# Designing a minibinder for a Pseudoalteromonas Pleckstrin homology domain protein

The target is a bacterial Pleckstrin homology domain-containing protein from Pseudoalteromonas, and the sequence shown may cover just one domain.

Target sequence: MSDLKNFFKSLNLASSTPSTKKQSYIYKREIDKFLERYFLLSVIEVMELLKIKDPIELKAIVADNKLFTVSNIYSKGQLGFPSFQFDFTDKSVRTINIKILKLASSSYENWDLAFWFNSFNNNLECSYIEAMNQPEIYEELLHAVESNLKTDIF

Starting binder: MSKYEKRMEILRKYLEKHKDKYPEAYEEAKNFPEDASDSEMKRFIDSILDKMLAIPPDPDEKEEFADFFFQVSFQ

Predicted complex (target, then binder):
């Protein structure tokens, strides 16, 4: 439990102070590793996928914590949507993503949240994203999420 | 700088670029007080976005507009 918080601390991803050039390079390297597995959709691409004609409708979905965005470092600070959040067959936001995000959004945001989703959980023996692809363990997945987010501080 | 001050900067920059399409919104944003509270900035941004939504972007500007709209809403 505490090891996950130490992981984010060692990455210095949520620091209020600019990190060294080496720490900046490590942060970008972790983004690039994530993007090798999970691409980003742009705002217009999500609107097209979900058949949303007015961006105010997508704004409401994000404000209700049904989707989250990250800063797209390769598009001049535009916002991007990690691809794992979507069911591309049903052209919808995955229900399991909505459930997890409602629990996690008060703890993490932006790339910290994406990296948390991709972090390994010992009880699941995979990342949270990988467990989202296994509907048979969704009850265990949600329990693991809740347990992780209530990590003892002591 | 507050997140709403950053969003106001993004809004003003976009309206400056597109002032021929949104001349009234441009003038309103230009004249909006620099010492406004966060809640006043939020209400102003929402009001301006509503006005801009009534004037659809040109087809070649749709992606730029959608990205802008999200930046002022969530950056």

The site combines helical residues, including Val43, Ile44, Pro55, Ile56, Leu58, Lys59 and Val62, with loop residues such as Asp54, Gly77, Gln78, Leu79 and Phe81. The 75-residue binder meets it mainly through helix 4, with help from helix 3.

All structures and binding effects here are computed rather than measured. Each design is built on and compared with the baseline, the best design so far. Swaps always refer to binder residues.

## Phe69 to His

Phe69, in helix 4, rests against the target's Pro55, Ile56 and Lys59. For binding to the target, His here is predicted to be strongly detrimental, so the baseline stands. No reliable pose emerges. A polar ring may be a poor partner for this largely nonpolar patch.

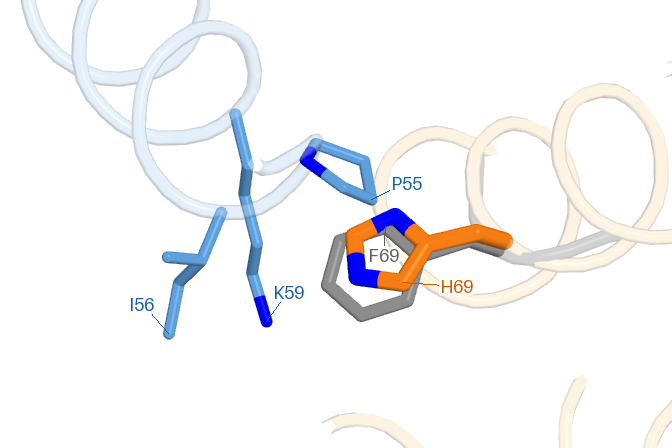
Phe69 to His, overlaid on the earlier pose, with the old side chain gray, the new one orange and the target's Pro55, Ile56 and Lys59 blue. Dashes in these pictures mark polar contacts in a single prediction; only those that persist from model to model count as bonds in the text.

## Ser73 to Phe

Ser73, one turn further along, lies against the target's Lys59. If Phe is introduced, the predicted verdict is severe impairment, and Ser stays. The binder cannot be placed with confidence, perhaps because a large ring does not fit so close to the lysine.

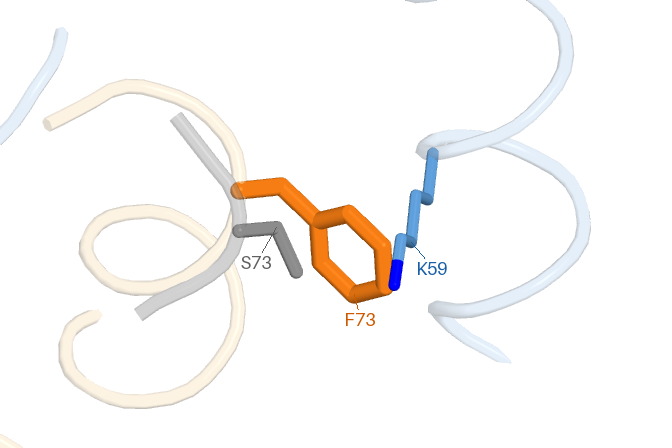
Ser73 to Phe, overlaid on the earlier pose, beside the target's Lys59.

## Phe70 to Met

Phe70, in helix 4, sits among the target's Val43, Leu58, Lys59, Val62 and Phe81. After the swap to Met, the binder shows a large predicted gain in affinity, and this becomes the baseline.

Met70 keeps only Val43, Leu58 and Lys59, and the binder's Ala66 leaves Val43. However, the binder's Phe74 now reaches the target's Ala63 and Leu79. A flexible hydrophobic chain may let the helix settle better than a rigid ring does.

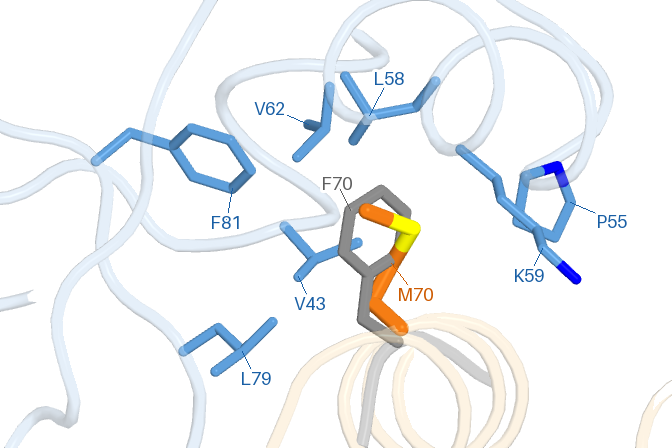
Phe70 to Met among the target's Val43, Pro55, Leu58, Lys59, Val62, Leu79 and Phe81.

## Asp67 to Asn

Asp67, in helix 4, touches the target's Gln78 and hydrogen-bonds to it. The Asn variant's predicted affinity is about the same, and the baseline keeps Asp. Asn67 still touches Gln78 but lacks the hydrogen bond, suggesting that neither the bond nor the charge contributes much.

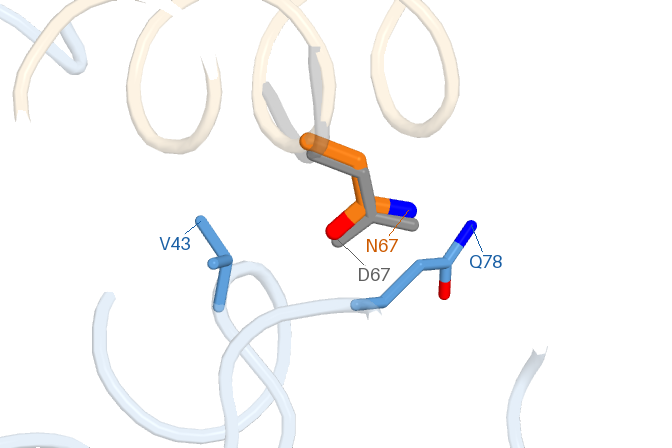
Asp67 to Asn near the target's Val43 and Gln78.

## Phe69 to Asp

Phe69 still covers the target's Pro55, Ile56 and Lys59. Introduce Asp and the result is a steep decline in predicted binding, so the swap is dropped.

Asp69 forms a salt bridge with Lys59 but leaves Pro55 and Ile56. The binder's Asp46 loses its own bridge to Lys59, while its Leu53 and Phe65 come off Ile56 and Pro55, respectively. New contacts from the binder's Ala66 and Met70 do not compensate. The swap seems to sacrifice nonpolar packing merely to exchange one salt bridge for another.

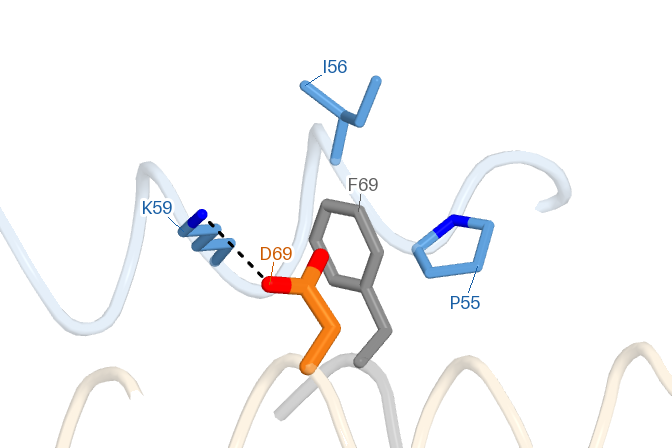
Phe69 to Asp beside the target's Pro55, Ile56 and Lys59.

## Phe69 to Met

This swap puts a flexible chain in place of the ring on the target's Pro55, Ile56 and Lys59. The modelled complex is likely looser than with the baseline, which stands. The binder adopts a different pose, with Met69 on the target's Ile26. Hydrophobicity alone apparently does not hold the original arrangement.

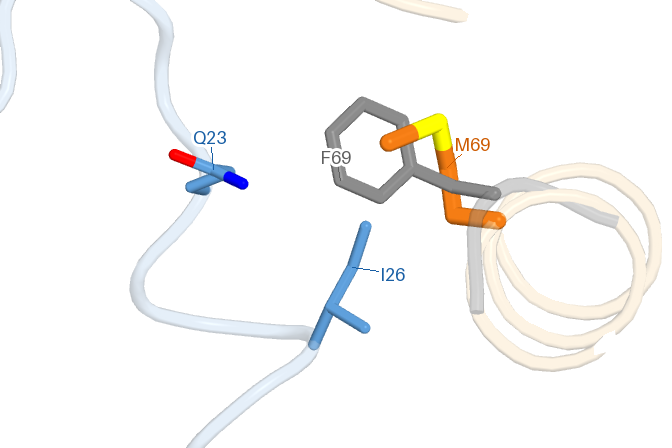
Phe69 to Met near the target's Gln23 and Ile26, with the old binder overlaid on the new pose.

## Asp46 to Glu, Met70 to Phe and Phe74 to Glu

Asp46, in helix 3, pairs with the target's Lys59. In helix 4, Met70 contacts the target's Val43, Leu58 and Lys59, and Phe74 contacts Lys59, Val62, Ala63 and Leu79. For predicted binding, the combination is highly detrimental and is discarded.

There is no dependable pose. Restoring Phe70 reverses an earlier gain, and Glu74 would put a charge on a mostly nonpolar surface, but the three effects cannot be separated.

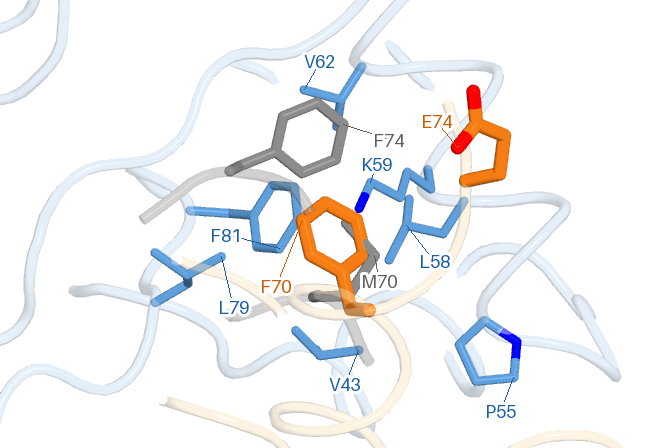
Met70 to Phe and Phe74 to Glu, with the target's Val43, Pro55, Leu58, Lys59, Val62, Leu79 and Phe81.

## Ser47 to Lys, Asp50 to Gly and Asp67 to Asn

Ser47 and Asp50, in helix 3, have no consistent contact with the target, while Asp67 hydrogen-bonds to its Gln78. If all three swaps are made, the expected verdict is impairment, and none is kept.

Lys47 and Gly50 also lack steady contacts, and Asn67 touches Gln78 without the bond. Since Asn67 alone is neutral, suspicion falls on the other two. Gly may destabilize the helix, or the more positive surface may be unfavorable near the target's Lys59.

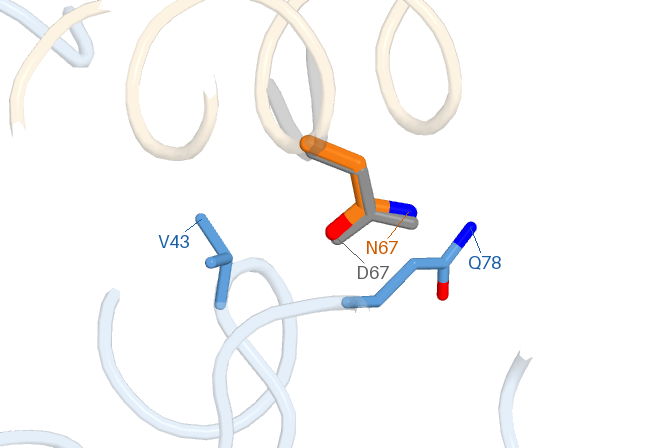
Asp67 to Asn with the target's Val43 and Gln78.

## Leu53 to Asp

Leu53, in helix 3, leans on the target's Ile56. After the swap to Asp, the binder shows a predicted gain in affinity, making this the new baseline. Asp53 still touches Ile56 and sits near the target's Asp54, where like charges should repel. The contacts do not explain the gain.

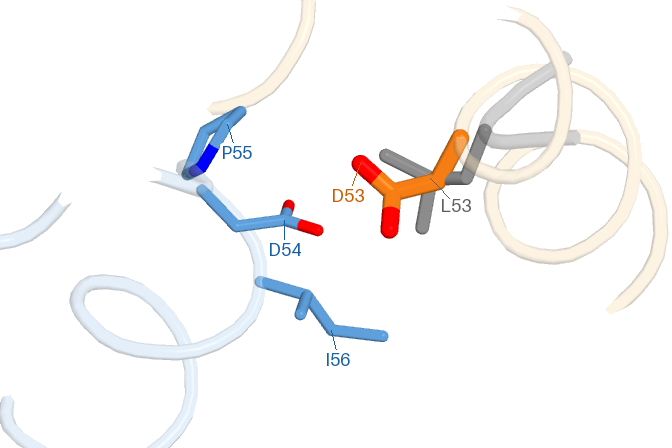
Leu53 to Asp beside the target's Asp54, Pro55 and Ile56.

## Phe69 to Ile, Gln71 to Met and Phe74 to Tyr

In this baseline, Phe69 meets the target's Pro55, Ile56 and Lys59, Gln71 touches Gln78, and Phe74 lies on Lys59, Val62, Ala63 and Leu79. The triple variant's predicted affinity decreases, so the baseline is unchanged.

The pose shifts. Ile69 moves to the target's Lys22 and Ile26, and Met71 has no lasting partner. Tyr74 hydrogen-bonds to the target's Lys22 and Asp112 and also touches Tyr108, Phe115 and Trp116. Together the swaps seem to weaken the fit at the original site, and the new contacts do not make up for it.

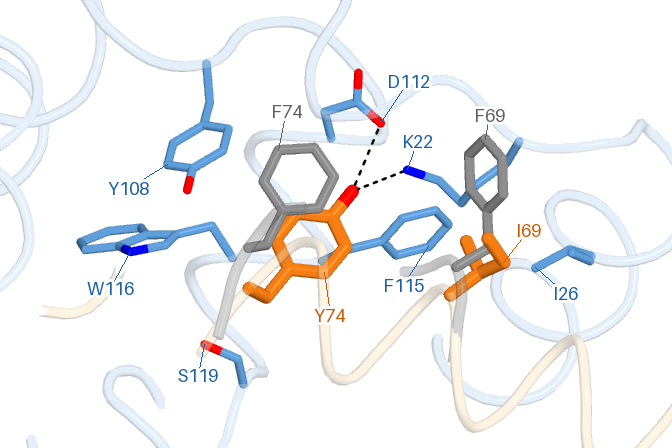
Phe74 to Tyr and Phe69 to Ile near the target's Lys22, Ile26, Tyr108, Asp112, Phe115 and Trp116, with the old binder overlaid on the new pose.

## Asp53 to Glu, Glu63 to Gly and Met70 to Glu

Asp53 touches the target's Ile56, Glu63 in helix 4 touches Ile44, and Met70 contacts Val43, Leu58 and Lys59. Make these swaps and predicted binding declines sharply, so all are dropped. No convincing pose is found. Burying a charge at position 70 is a plausible cause, though Gly63 could also weaken the helix, and no swap is isolated.

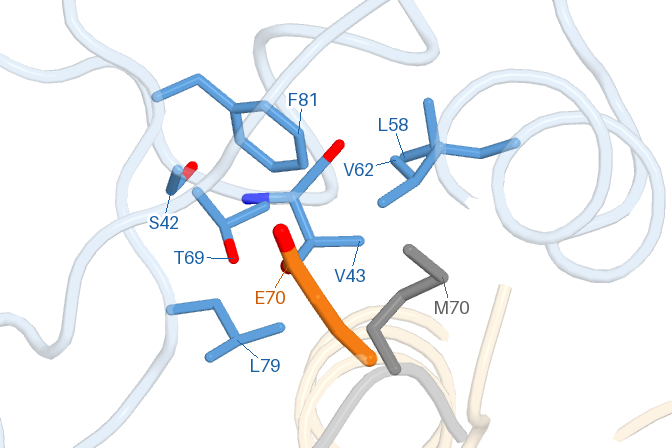
Met70 to Glu, overlaid on the earlier pose, among target residues including Val43, Leu58, Val62, Leu79 and Phe81.

## Glu61 to Asp, Phe65 to Tyr and Phe69 to Val

All three lie in helix 4. Glu61 has no steady partner, Phe65 rests on the target's Pro55, and Phe69 spans Pro55, Ile56 and Lys59. The modelled complex is likely tighter than with the baseline, and all three swaps carry forward.

Asp61 still has no regular contact, while Tyr65 and Val69 both touch Pro55. The binder's Leu49, Ala66 and Met70 gain the target's Lys59, Pro55 and Val62, respectively, although its Phe74 loses Leu79. The compact Val may let its neighbors move closer, but the credit belongs to the set.

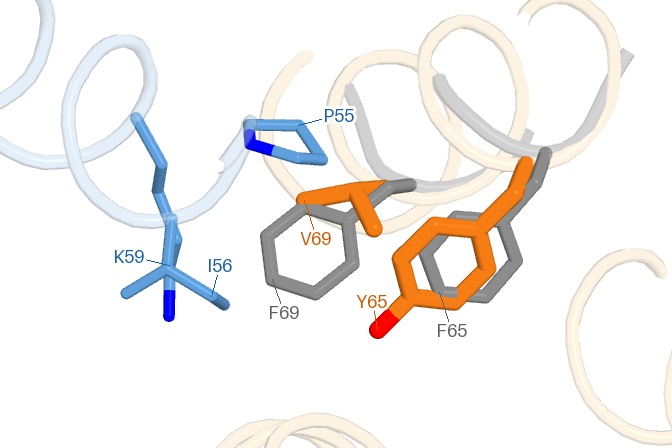
Phe69 to Val and Phe65 to Tyr beside the target's Pro55, Ile56 and Lys59.

## Gln71 to Gly

Gln71, in helix 4, now touches the target's Gly77 and hydrogen-bonds to its backbone. For binding, Gly is predicted to be very detrimental, and Gln stays. The model gives no trustworthy pose. Removing the side chain probably costs an anchor to the loop and may also destabilize the helix.

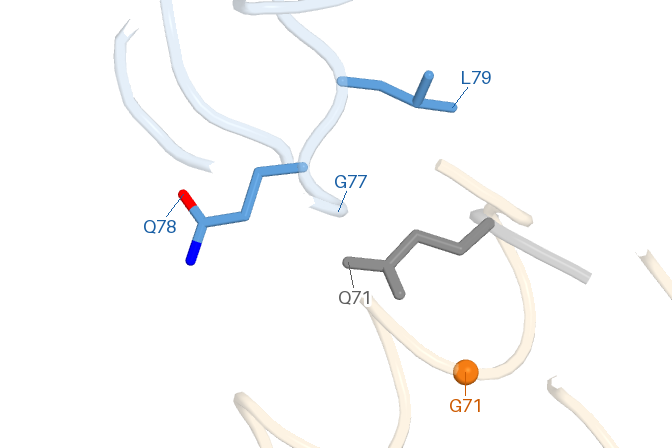
Gln71 to Gly, overlaid on the earlier pose, near the target's Gly77, Gln78 and Leu79.

## Asp53 to Asn, Gln71 to Glu and Ser73 to Leu

Asp53 sits by the target's Asp54 and Ile56, Gln71 bonds to Gly77, and Ser73 touches Lys59. If these swaps are introduced, the computed verdict is major impairment, and the baseline stands.

The binder's placement becomes uncertain. Glu lacks the amide that can donate a hydrogen bond to a backbone carbonyl, and Leu73 may crowd Lys59, as suspected for Phe. Neither explanation is tested separately.

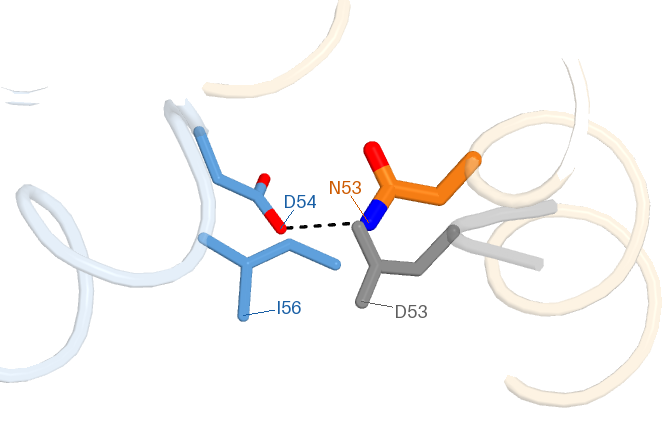
Asp53 to Asn beside the target's Asp54 and Ile56.

## Asp67 to Asn on the Val69 baseline

Asp67 still hydrogen-bonds to the target's Gln78. After the swap to Asn, predicted affinity is roughly level with the baseline, so Asp remains. Asn67 only grazes the target's Val43 and Gln78, again suggesting that the bond is dispensable.

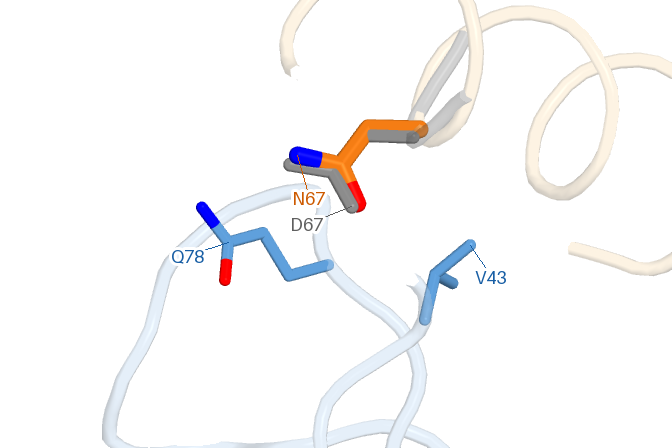
Asp67 to Asn next to the target's Val43 and Gln78.

## Gln75 to Leu

Gln75, the binder's C-terminal loop residue, just brushes the target's Gly77 and Leu79. The Leu variant's predicted affinity is essentially maintained, and the swap is not adopted. Leu75 sits more firmly on both, and the binder's Val69 reaches the target's Lys59. Extra packing at a probably mobile chain end may be worth little.

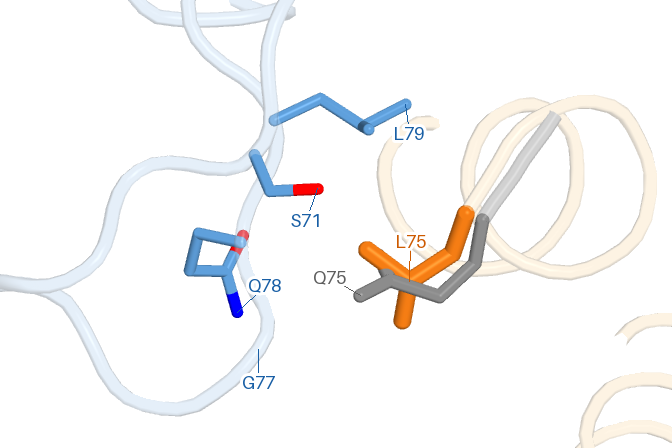
Gln75 to Leu near the target's Ser71, Gly77, Gln78 and Leu79.

## What this target wants from a binder

The best design carries Asp53, Asp61, Tyr65, Val69 and Met70. It is predicted to bind far better than the start, with a confidently modelled interface.

Final binder: MSKYEKRMEILRKYLEKHKDKYPEAYEEAKNFPEDASDSEMKRFIDSILDKMDAIPPDPDDKEEYADFVMQVSFQ

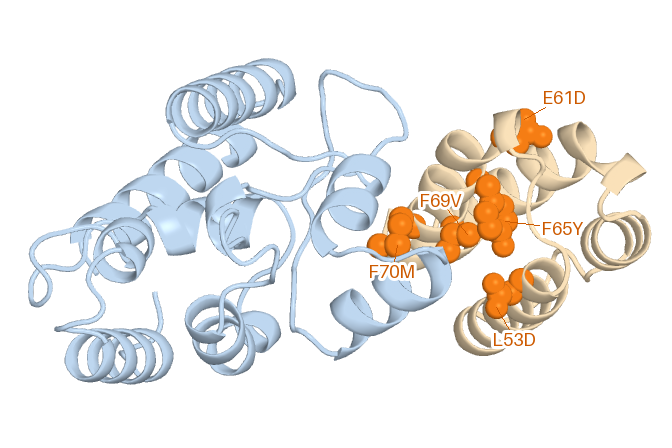
The final complex, with the target pale blue, the binder pale orange and side chains that differ from the start as orange spheres.

The predictions favor a hydrophobic face on helix 4. Flexible Met70 fits the target's Val43, Leu58, Lys59 and Val62, while Phe74 covers Lys59, Val62 and Ala63. Tyr65, Ala66 and Val69 gather on the target's Pro55, though Tyr65 and Val69 are supported only as a set with Asp61.

Around this core, the models favor keeping small Ser73 against the target's Lys59, Asp46 paired with its charge, and Gln71 bonded to the backbone of Gly77. Asp is preferred to Leu at binder position 53 for unclear reasons, while positions 67 and 75 tolerate the swaps tried.

The predictions argue against His, Asp or Met at binder position 69, Gly at 71 and bulk at 73. Acidic residues at 70 or 74 also look unfavorable, although that evidence comes only from combined swaps.